# Designing a minibinder against Mms2

A phenylalanine on a helix near the N terminus was the most distinctive residue of the binding site on Mms2, an E2 ubiquitin-conjugating family protein from Coemansia. Leucines and acidic side chains followed it along the helix, with loops alongside.

Target sequence: MAKVPRNFRLLDELEKSEKGASDGSCTYGLERPEDDIFMVNWVGSILGPHNSLFQNRIYTLKLTCGENYPEVPPTVVFVTKINLGTVVGPDGTVDPKQLDVLNRWEPTSSHTLQSVLSGLRSLMSKDPYRKIPQPEEGSTYPAKKPDAAAACK

Starting minibinder, 71 residues: MSEEERKREKFARLLKIAIAIFEEFGDELDDEDLERLAEKIRRWIKKVKGEEFREEREKGQEVIERIERRQ

Backbone model:
Amino acid sequence: MAKVPRNFRLLDELEKSEKGASDGSCTYGLERPEDDIFMVNWVGSILGPHNSLFQNRIYTLKLTCGENYPEVPPTVVFVTKINLGTVVGPDGTVDPKQLDVLNRWEPTSSHTLQSVLSGLRSLMSKDPYRKIPQPEEGSTYPAKKPDAAAACK
Amino acid sequence: MSEEERKREKFARLLKIAIAIFEEFGDELDDEDLERLAEKIRRWIKKVKGEEFREEREKGQEVIERIERRQ
């Protein structure tokens, strides 16, 4: 069952997203706002920072807030292909140990979906990541199958 | 679409979700959480003025009144 503190926290985060990020470099919102009462499935976008090989590209991500959010951080998966070295795995999944906000995650108002996106953009703007050659612009990871586990059993 | 229309659509979405939370889980909320929900709805109703969101505002107002009657 969804927890009331979790839902109020996410409703506050959704309100902040609707007021807009101050510089427009990151945006986020619900993937299916009419169906997702528990605010589980989020979509984010990051504008590639200038002075980097990401510049002028928009990166789309999926963020998933589980039942135990914010005690447990969101999971983060890029939809748009990106090379951030080992920070992003071959299926687009962000390694939480390699992003400070996820590695040091605390269930506080400063560790939010916005701070995750801002943290990723900060990595993209720094060496060595800003110089890493990138995949073809607009290419995407394969869509994840909802039940690949059934094939294993 | 104007910036004001975009804002109204955004807050209408927030209002719809808050109403749905009350309709789905209102009986499970304690008085403190009900008041938090009502305060959010009061704020957001003021942001979604306009005929196209009249139904959402009316539903939001009904939720507020139901919460107030319980207290």
């Amino acid at each position: 069952m969804a927890k009331v503190p979790r839902n109020f926290r996410l409703l506050d985060e959704l309100e902040k997203s609707e007021k807009g990020a101050s510089d427009g470099s990151c945006t986020y919102g619900l993937e299916r706002p009419e169906d997702d009462i528990f605010m589980v499935n989020w979509v984010g976008s990051i504008l590639g920072p200038h002075n980097s090989l990401f510049q002028n590209r928009i990166y789309t991500l999926k963020l998933t807030c589980g039942e135990n959010y914010p005690e447990v951080p969101p999971t983060v998966v890029f939809v748009t292909k990106i090379n951030l070295g080992t920070v992003v795995g071959p299926d687009g999944t962000v390694d939480p140990k390699q992003l400070d906000v996820l590695n040091r995650w605390e269930p506080t108002s400063s560790h939010t979906l916005q701070s995750v996106l801002s943290g990723l953009r900060s990595l993209m703007s720094k060496d060595p990541y800003r110089k890493i050659p990138q995949p073809e612009e607009g290419s995407t990871y394969p869509a994840k199958k909802p039940d690949a586990a059934a094939a294993c059993k | 679409m104007s910036e004001e229309e975009r804002k109204r659509e955004k807050f209408a979405r927030l209002l719809k979700i808050a109403i749905a939370i009350f309709e789905e889980f209102g009986d499970e909320l304690d008085d403190e959480d009900l008041e938090r929900l009502a305060e959010k709805i009061r704020r957001w109703i003021k942001k979604v003025k306009g005929e196209e969101f009249r139904e959402e505002r009316e539903k939001g107002q009904e939720v507020i009144e139901r919460i107030e009657r319980r207290q």

Nothing was measured in a lab: the structures were computed, and each effect was called from the predicted interface.

Initially, the binder's second helix surrounded that phenylalanine, target F8, and formed salt bridges with target D12 and E15. Its first helix lay against target L11, L14, E18, I37 and F38. Each variant was made from, and compared with, the best design so far, called the parent.

## D to E at position 33

This second-helix swap yielded a binder predicted to be equivalent to the parent. Binder D33 had touched target V4 and F8, whereas the longer E33 kept only F8. Binder F25 picked up V4, while R36 and K40 left F8. The swap was not kept.

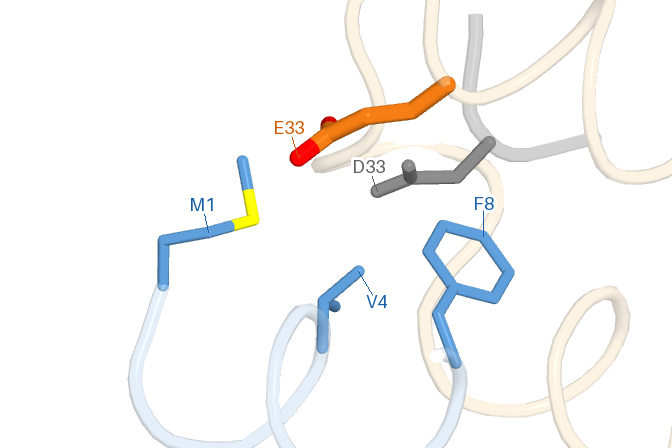
D to E at position 33 near target V4 and F8, with the old side chain gray, the new one orange and target residues blue. Only one of the repeated predictions is pictured each time, with dashes for its possible hydrogen bonds; the description keeps to bonds found in a majority of the models.

## K to Y at position 10 and L to Y at position 14

Next to the parent, this variant was predicted to bind worse. In the first helix, binder K10 had rested on target E18, and binder L14 on target L14 and E15. Two bulky rings may have crowded this patch, but the modelled pose was too uncertain to say.

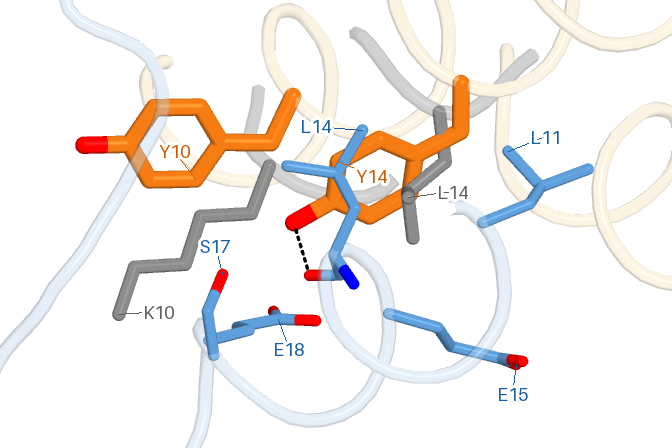
The swaps to Y at positions 10 and 14 near target L14, E15 and E18.

## E to Q at position 28

The computed binding verdict for this swap was steady. Neither side chain, at the end of the binder's first helix, made lasting contact with the target, which probably explained why removing the charge mattered little. The parent stayed.

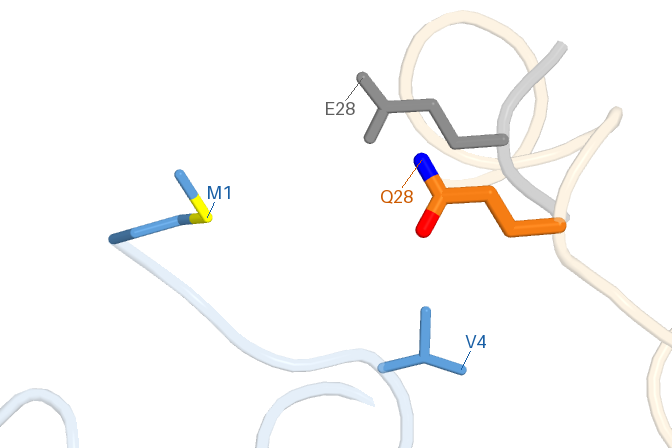
E to Q at position 28 near target M1 and V4.

## I to R at position 21 and L to Y at position 29

This form of the binder was predicted to grip less tightly. Binder I21 had grazed target L11, I37 and M39. R21 instead hydrogen-bonded to target N7 and reached F38 and the C-terminal tail. In the binder's loop, Y29 traded target V4 for F8 and a hydrogen bond to N7. Despite these new contacts, the pose shifted, perhaps because a long, charged arginine fitted poorly among nonpolar residues.

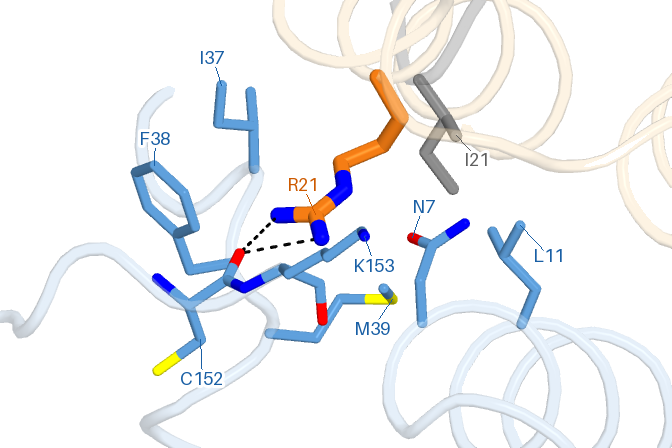
I to R at position 21 near target N7, L11, F38 and K153.

## K to H at position 10 and F to E at position 25

With these first-helix swaps in place, the binder was predicted to outperform the parent. Binder H10 retained lysine's contact with target E18 and added hydrogen bonds to the backbone of target L14 and E15, plausibly helped by its compact polar ring. Binder E25 gave up phenylalanine's packing on target F38 to touch K3 and hydrogen-bond to N7. Either swap could have contributed, and both were carried forward.

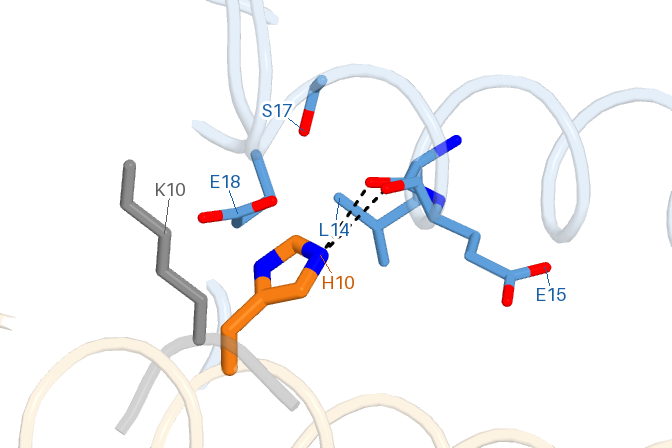
K to H at position 10 near target L14, E15 and E18.

## E to D at position 25 and R to E at position 36

Under these swaps, predicted binding was worse. The shorter binder D25 lost the hydrogen bond to target N7. Binder E36 still lay on target F8, as arginine had, but placed a negative charge near the acidic D12, a possible source of repulsion.

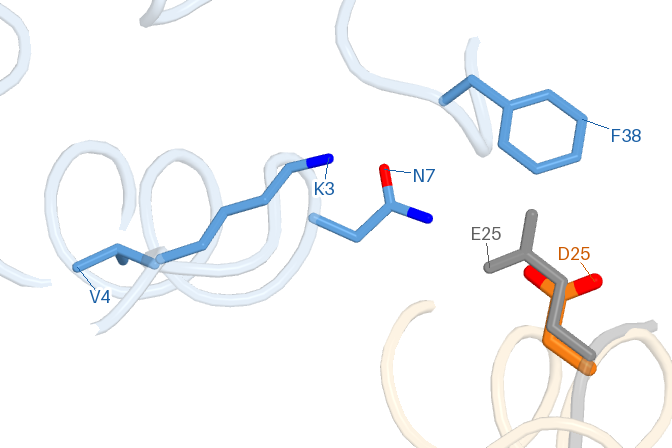
E to D at position 25 near target K3 and N7.

## R to Y at position 36

This second-helix swap yielded a binder predicted to be tighter. Like arginine, binder Y36 packed on target F8, but it also hydrogen-bonded to D12. An aromatic ring tipped with a hydroxyl seemed well suited to these nonpolar and acidic neighbors. The variant became the parent.

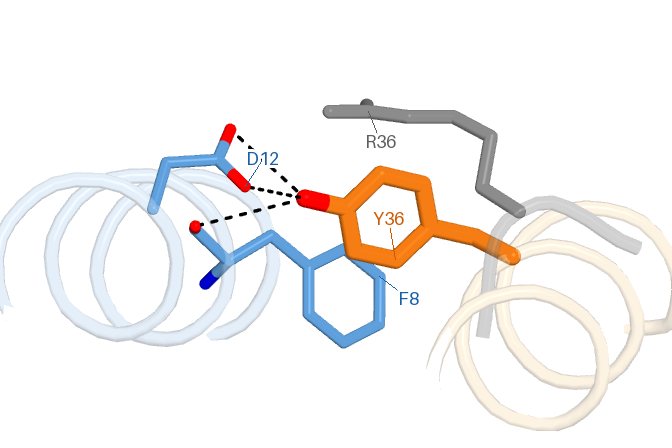
R to Y at position 36 beside target F8 and D12.

## L to I at position 14 and A to P at position 20

This variant was predicted to bind worse than the parent. Binder I14 preserved leucine's contacts with target L14 and E15, but P20 only brushed target I37, where alanine had packed. Binder Y36 also lost target F8, and W44 lost L11. Proline lacks the backbone NH that a helix needs, making it the likelier cause, though it was not tested alone.

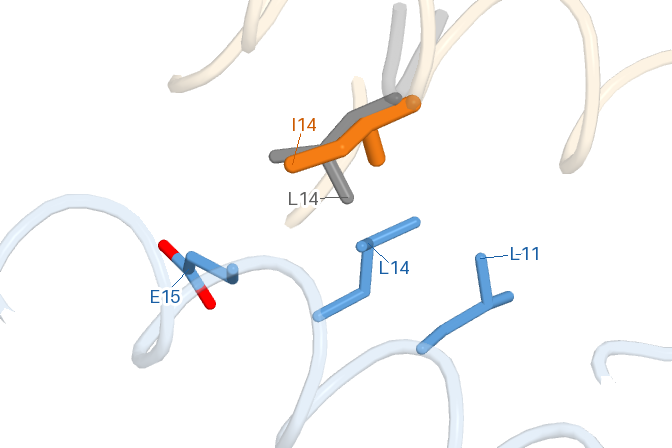
L to I at position 14 near target L11, L14 and E15.

## E to S at position 3 and E to V at position 25

The predicted verdict on this pair was no real change. Binder S3 removed a negative charge near target E18, while V25 lost the hydrogen bond to N7. Either both effects were small or they cancelled, and neither swap was kept.

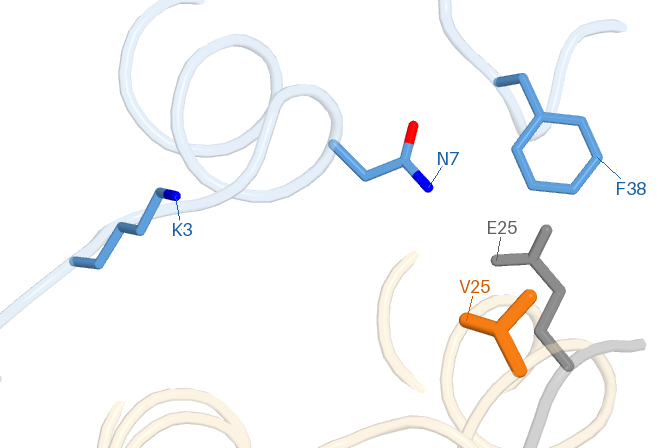
E to V at position 25 near target N7 and F38.

## H to N at position 10 and F to K at position 11

This form was predicted to grip far less tightly. Binder N10 hydrogen-bonded to target E18 but lost histidine's bonds to the target backbone. Binder K11 hardly reached E18, whereas F11 had packed on target E15. Removing two adjacent rings probably loosened this end of the first helix, and a lysine near acidic residues did not compensate.

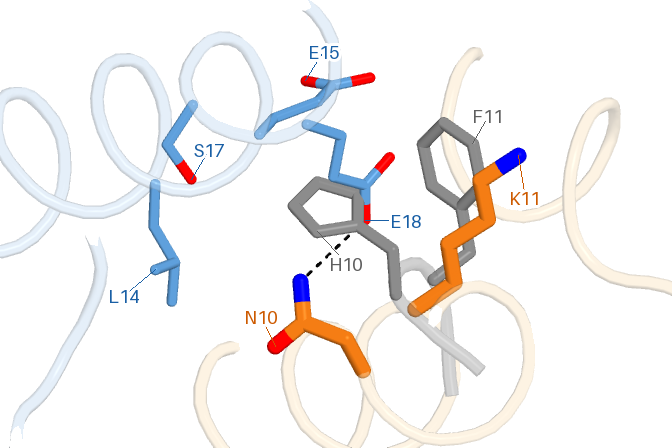
H to N at position 10 and F to K at position 11 near target L14, E15 and E18.

## E to D at position 24

With this first-helix swap, the binder matched the parent in the prediction. Binder E24 had leaned on target I37, while the shorter D24 only grazed F38. The lost contact apparently counted for little, and E24 stayed.

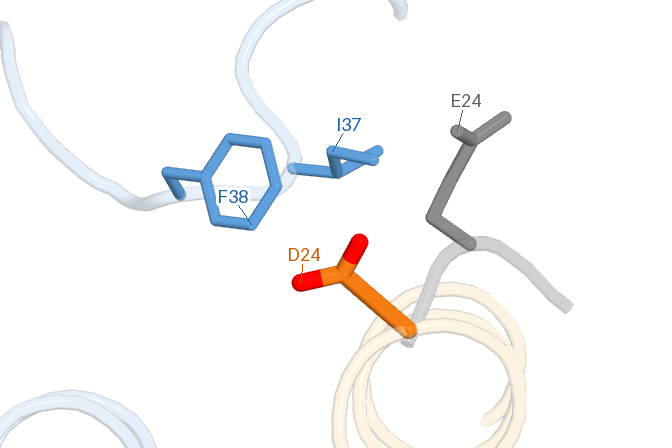
E to D at position 24 near target I37 and F38.

## E to L at position 25 and D to S at position 30

Under these swaps, computed binding was essentially unaffected. Binder L25 exchanged the hydrogen bond to target N7 for nonpolar contact with V4. Loop position 30 had no stable target contact with either side chain. The parent was retained.

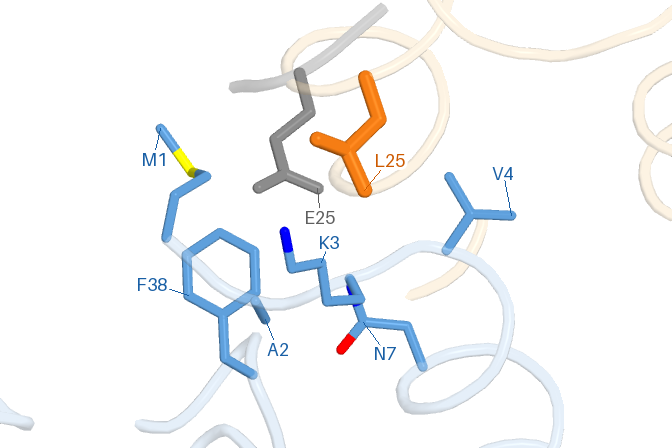
E to L at position 25 near target V4 and N7.

## Y to R at position 36 and R to K at position 43

These second-helix swaps yielded a binder predicted to equal the parent. Binder R36 kept target F8 but lost the hydrogen bond to D12. K43 formed a salt bridge with target E15, which R43 had scarcely touched, while binder K40 traded E15 for F8. These new contacts may have offset the loss of tyrosine. Neither swap was adopted.

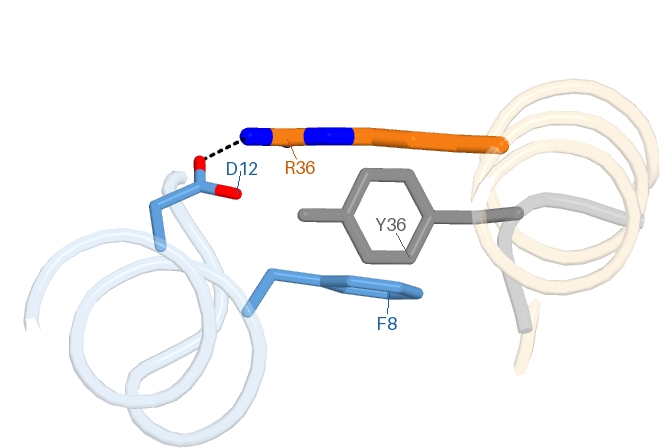
Y to R at position 36 beside target F8 and D12.

## E to D at position 25

Next to the parent, this variant was predicted to bind equally well, and it was not kept. Binder D25 again lost the hydrogen bond to target N7, so that bond appeared dispensable. Although the parent had changed, this suggested that E36 had caused the earlier decline alongside D25.

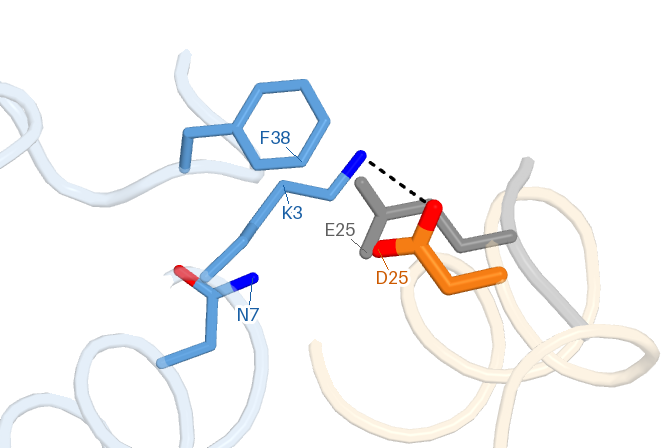
E to D at position 25 near target K3, N7 and F38.

## L to Y at position 29

The predicted binding verdict for this loop swap was an improvement. Binder L29 had only skimmed target V4, whereas Y29 packed on P5 and F8, probably because its larger ring could reach theirs. The swap was kept. Its earlier pairing with R21 now cast suspicion on the arginine, although that parent had differed.

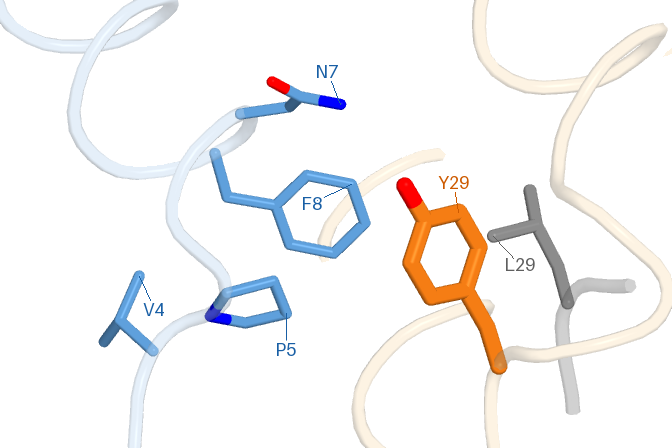
L to Y at position 29 near target V4, P5 and F8.

## R to F at position 13

This form was predicted to grip less tightly. In the first helix, binder R13 had touched target P33, and F13 added target L14 and L30. The extra nonpolar contacts did not explain the decline. Losing a positive charge near this acidic surface was one possible reason.

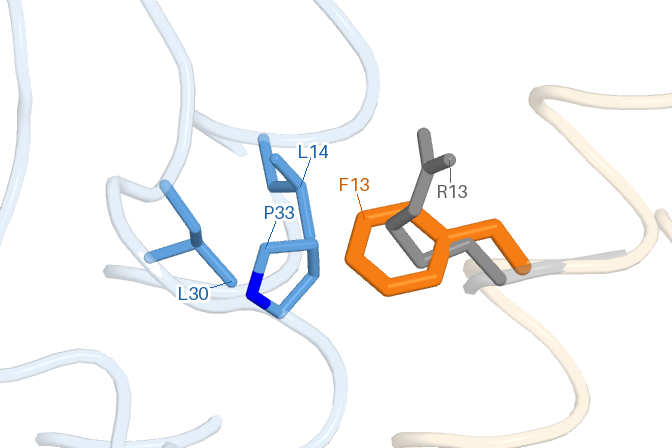
R to F at position 13 near target L14, L30 and P33.

## I to L at position 21 and D to E at position 33

With these swaps in place, the binder was expected to outperform the parent. Binder L21 kept target N7 and exchanged L11 for F38. Binder E33 touched target P5 and F8 just as aspartate had, and R43 gained a salt bridge with E15. Since E33 alone had been neutral in the starting design, leucine's different branching was the likelier contributor, but it was not isolated. Both swaps were kept.

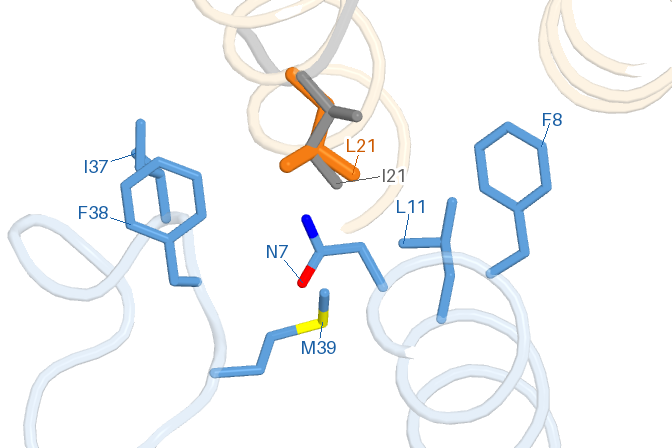
I to L at position 21 near target N7, L11 and F38.

## The final design

That variant was the best overall, with a confidently modelled interface and far better predicted binding than the start. It carried the new residues H10, L21, E25, Y29, E33 and Y36.

Final sequence: MSEEERKREHFARLLKIAIALFEEEGDEYDDEELEYLAEKIRRWIKKVKGEEFREEREKGQEVIERIERRQ

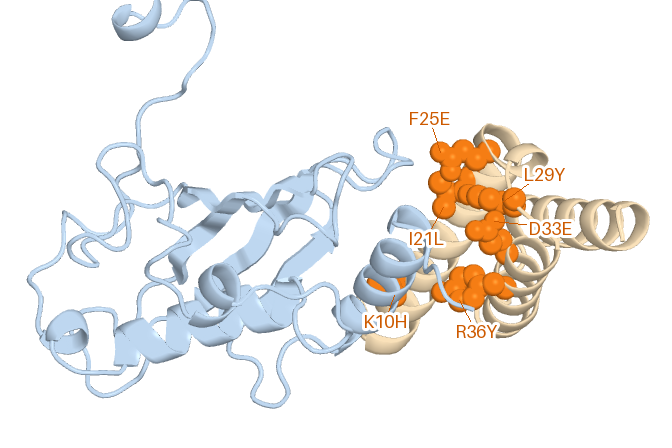
The final complex, with the target pale blue, the binder pale orange and side chains differing from the start as orange spheres.

## What this target wants from a binder

The predictions favored enclosing target F8 with tyrosines at binder positions 29 and 36, supported by E33 and L37. Along the target's acidic stretch, they favored hydrogen-bond donors and positive charges: binder Y36 at D12, K40 at D12 and E15, and R43 and W44 at E15. Only the tyrosines were shown to help individually.

In the binder's first helix, the favored design kept H10 against the target backbone, F11 on E15 and R13 by P33. Nonpolar L14, I17, A20 and L21 covered target L14, L11, I37 and F38. Binder positions 3, 24, 25, 28 and 30 tolerated the changes tried.

The predictions disfavored phenylalanine at binder position 13, paired tyrosines at 10 and 14 and, most strongly, replacing H10 and F11 together. Evidence from paired swaps also argued against proline at 20, arginine at 21 and a negative charge at 36.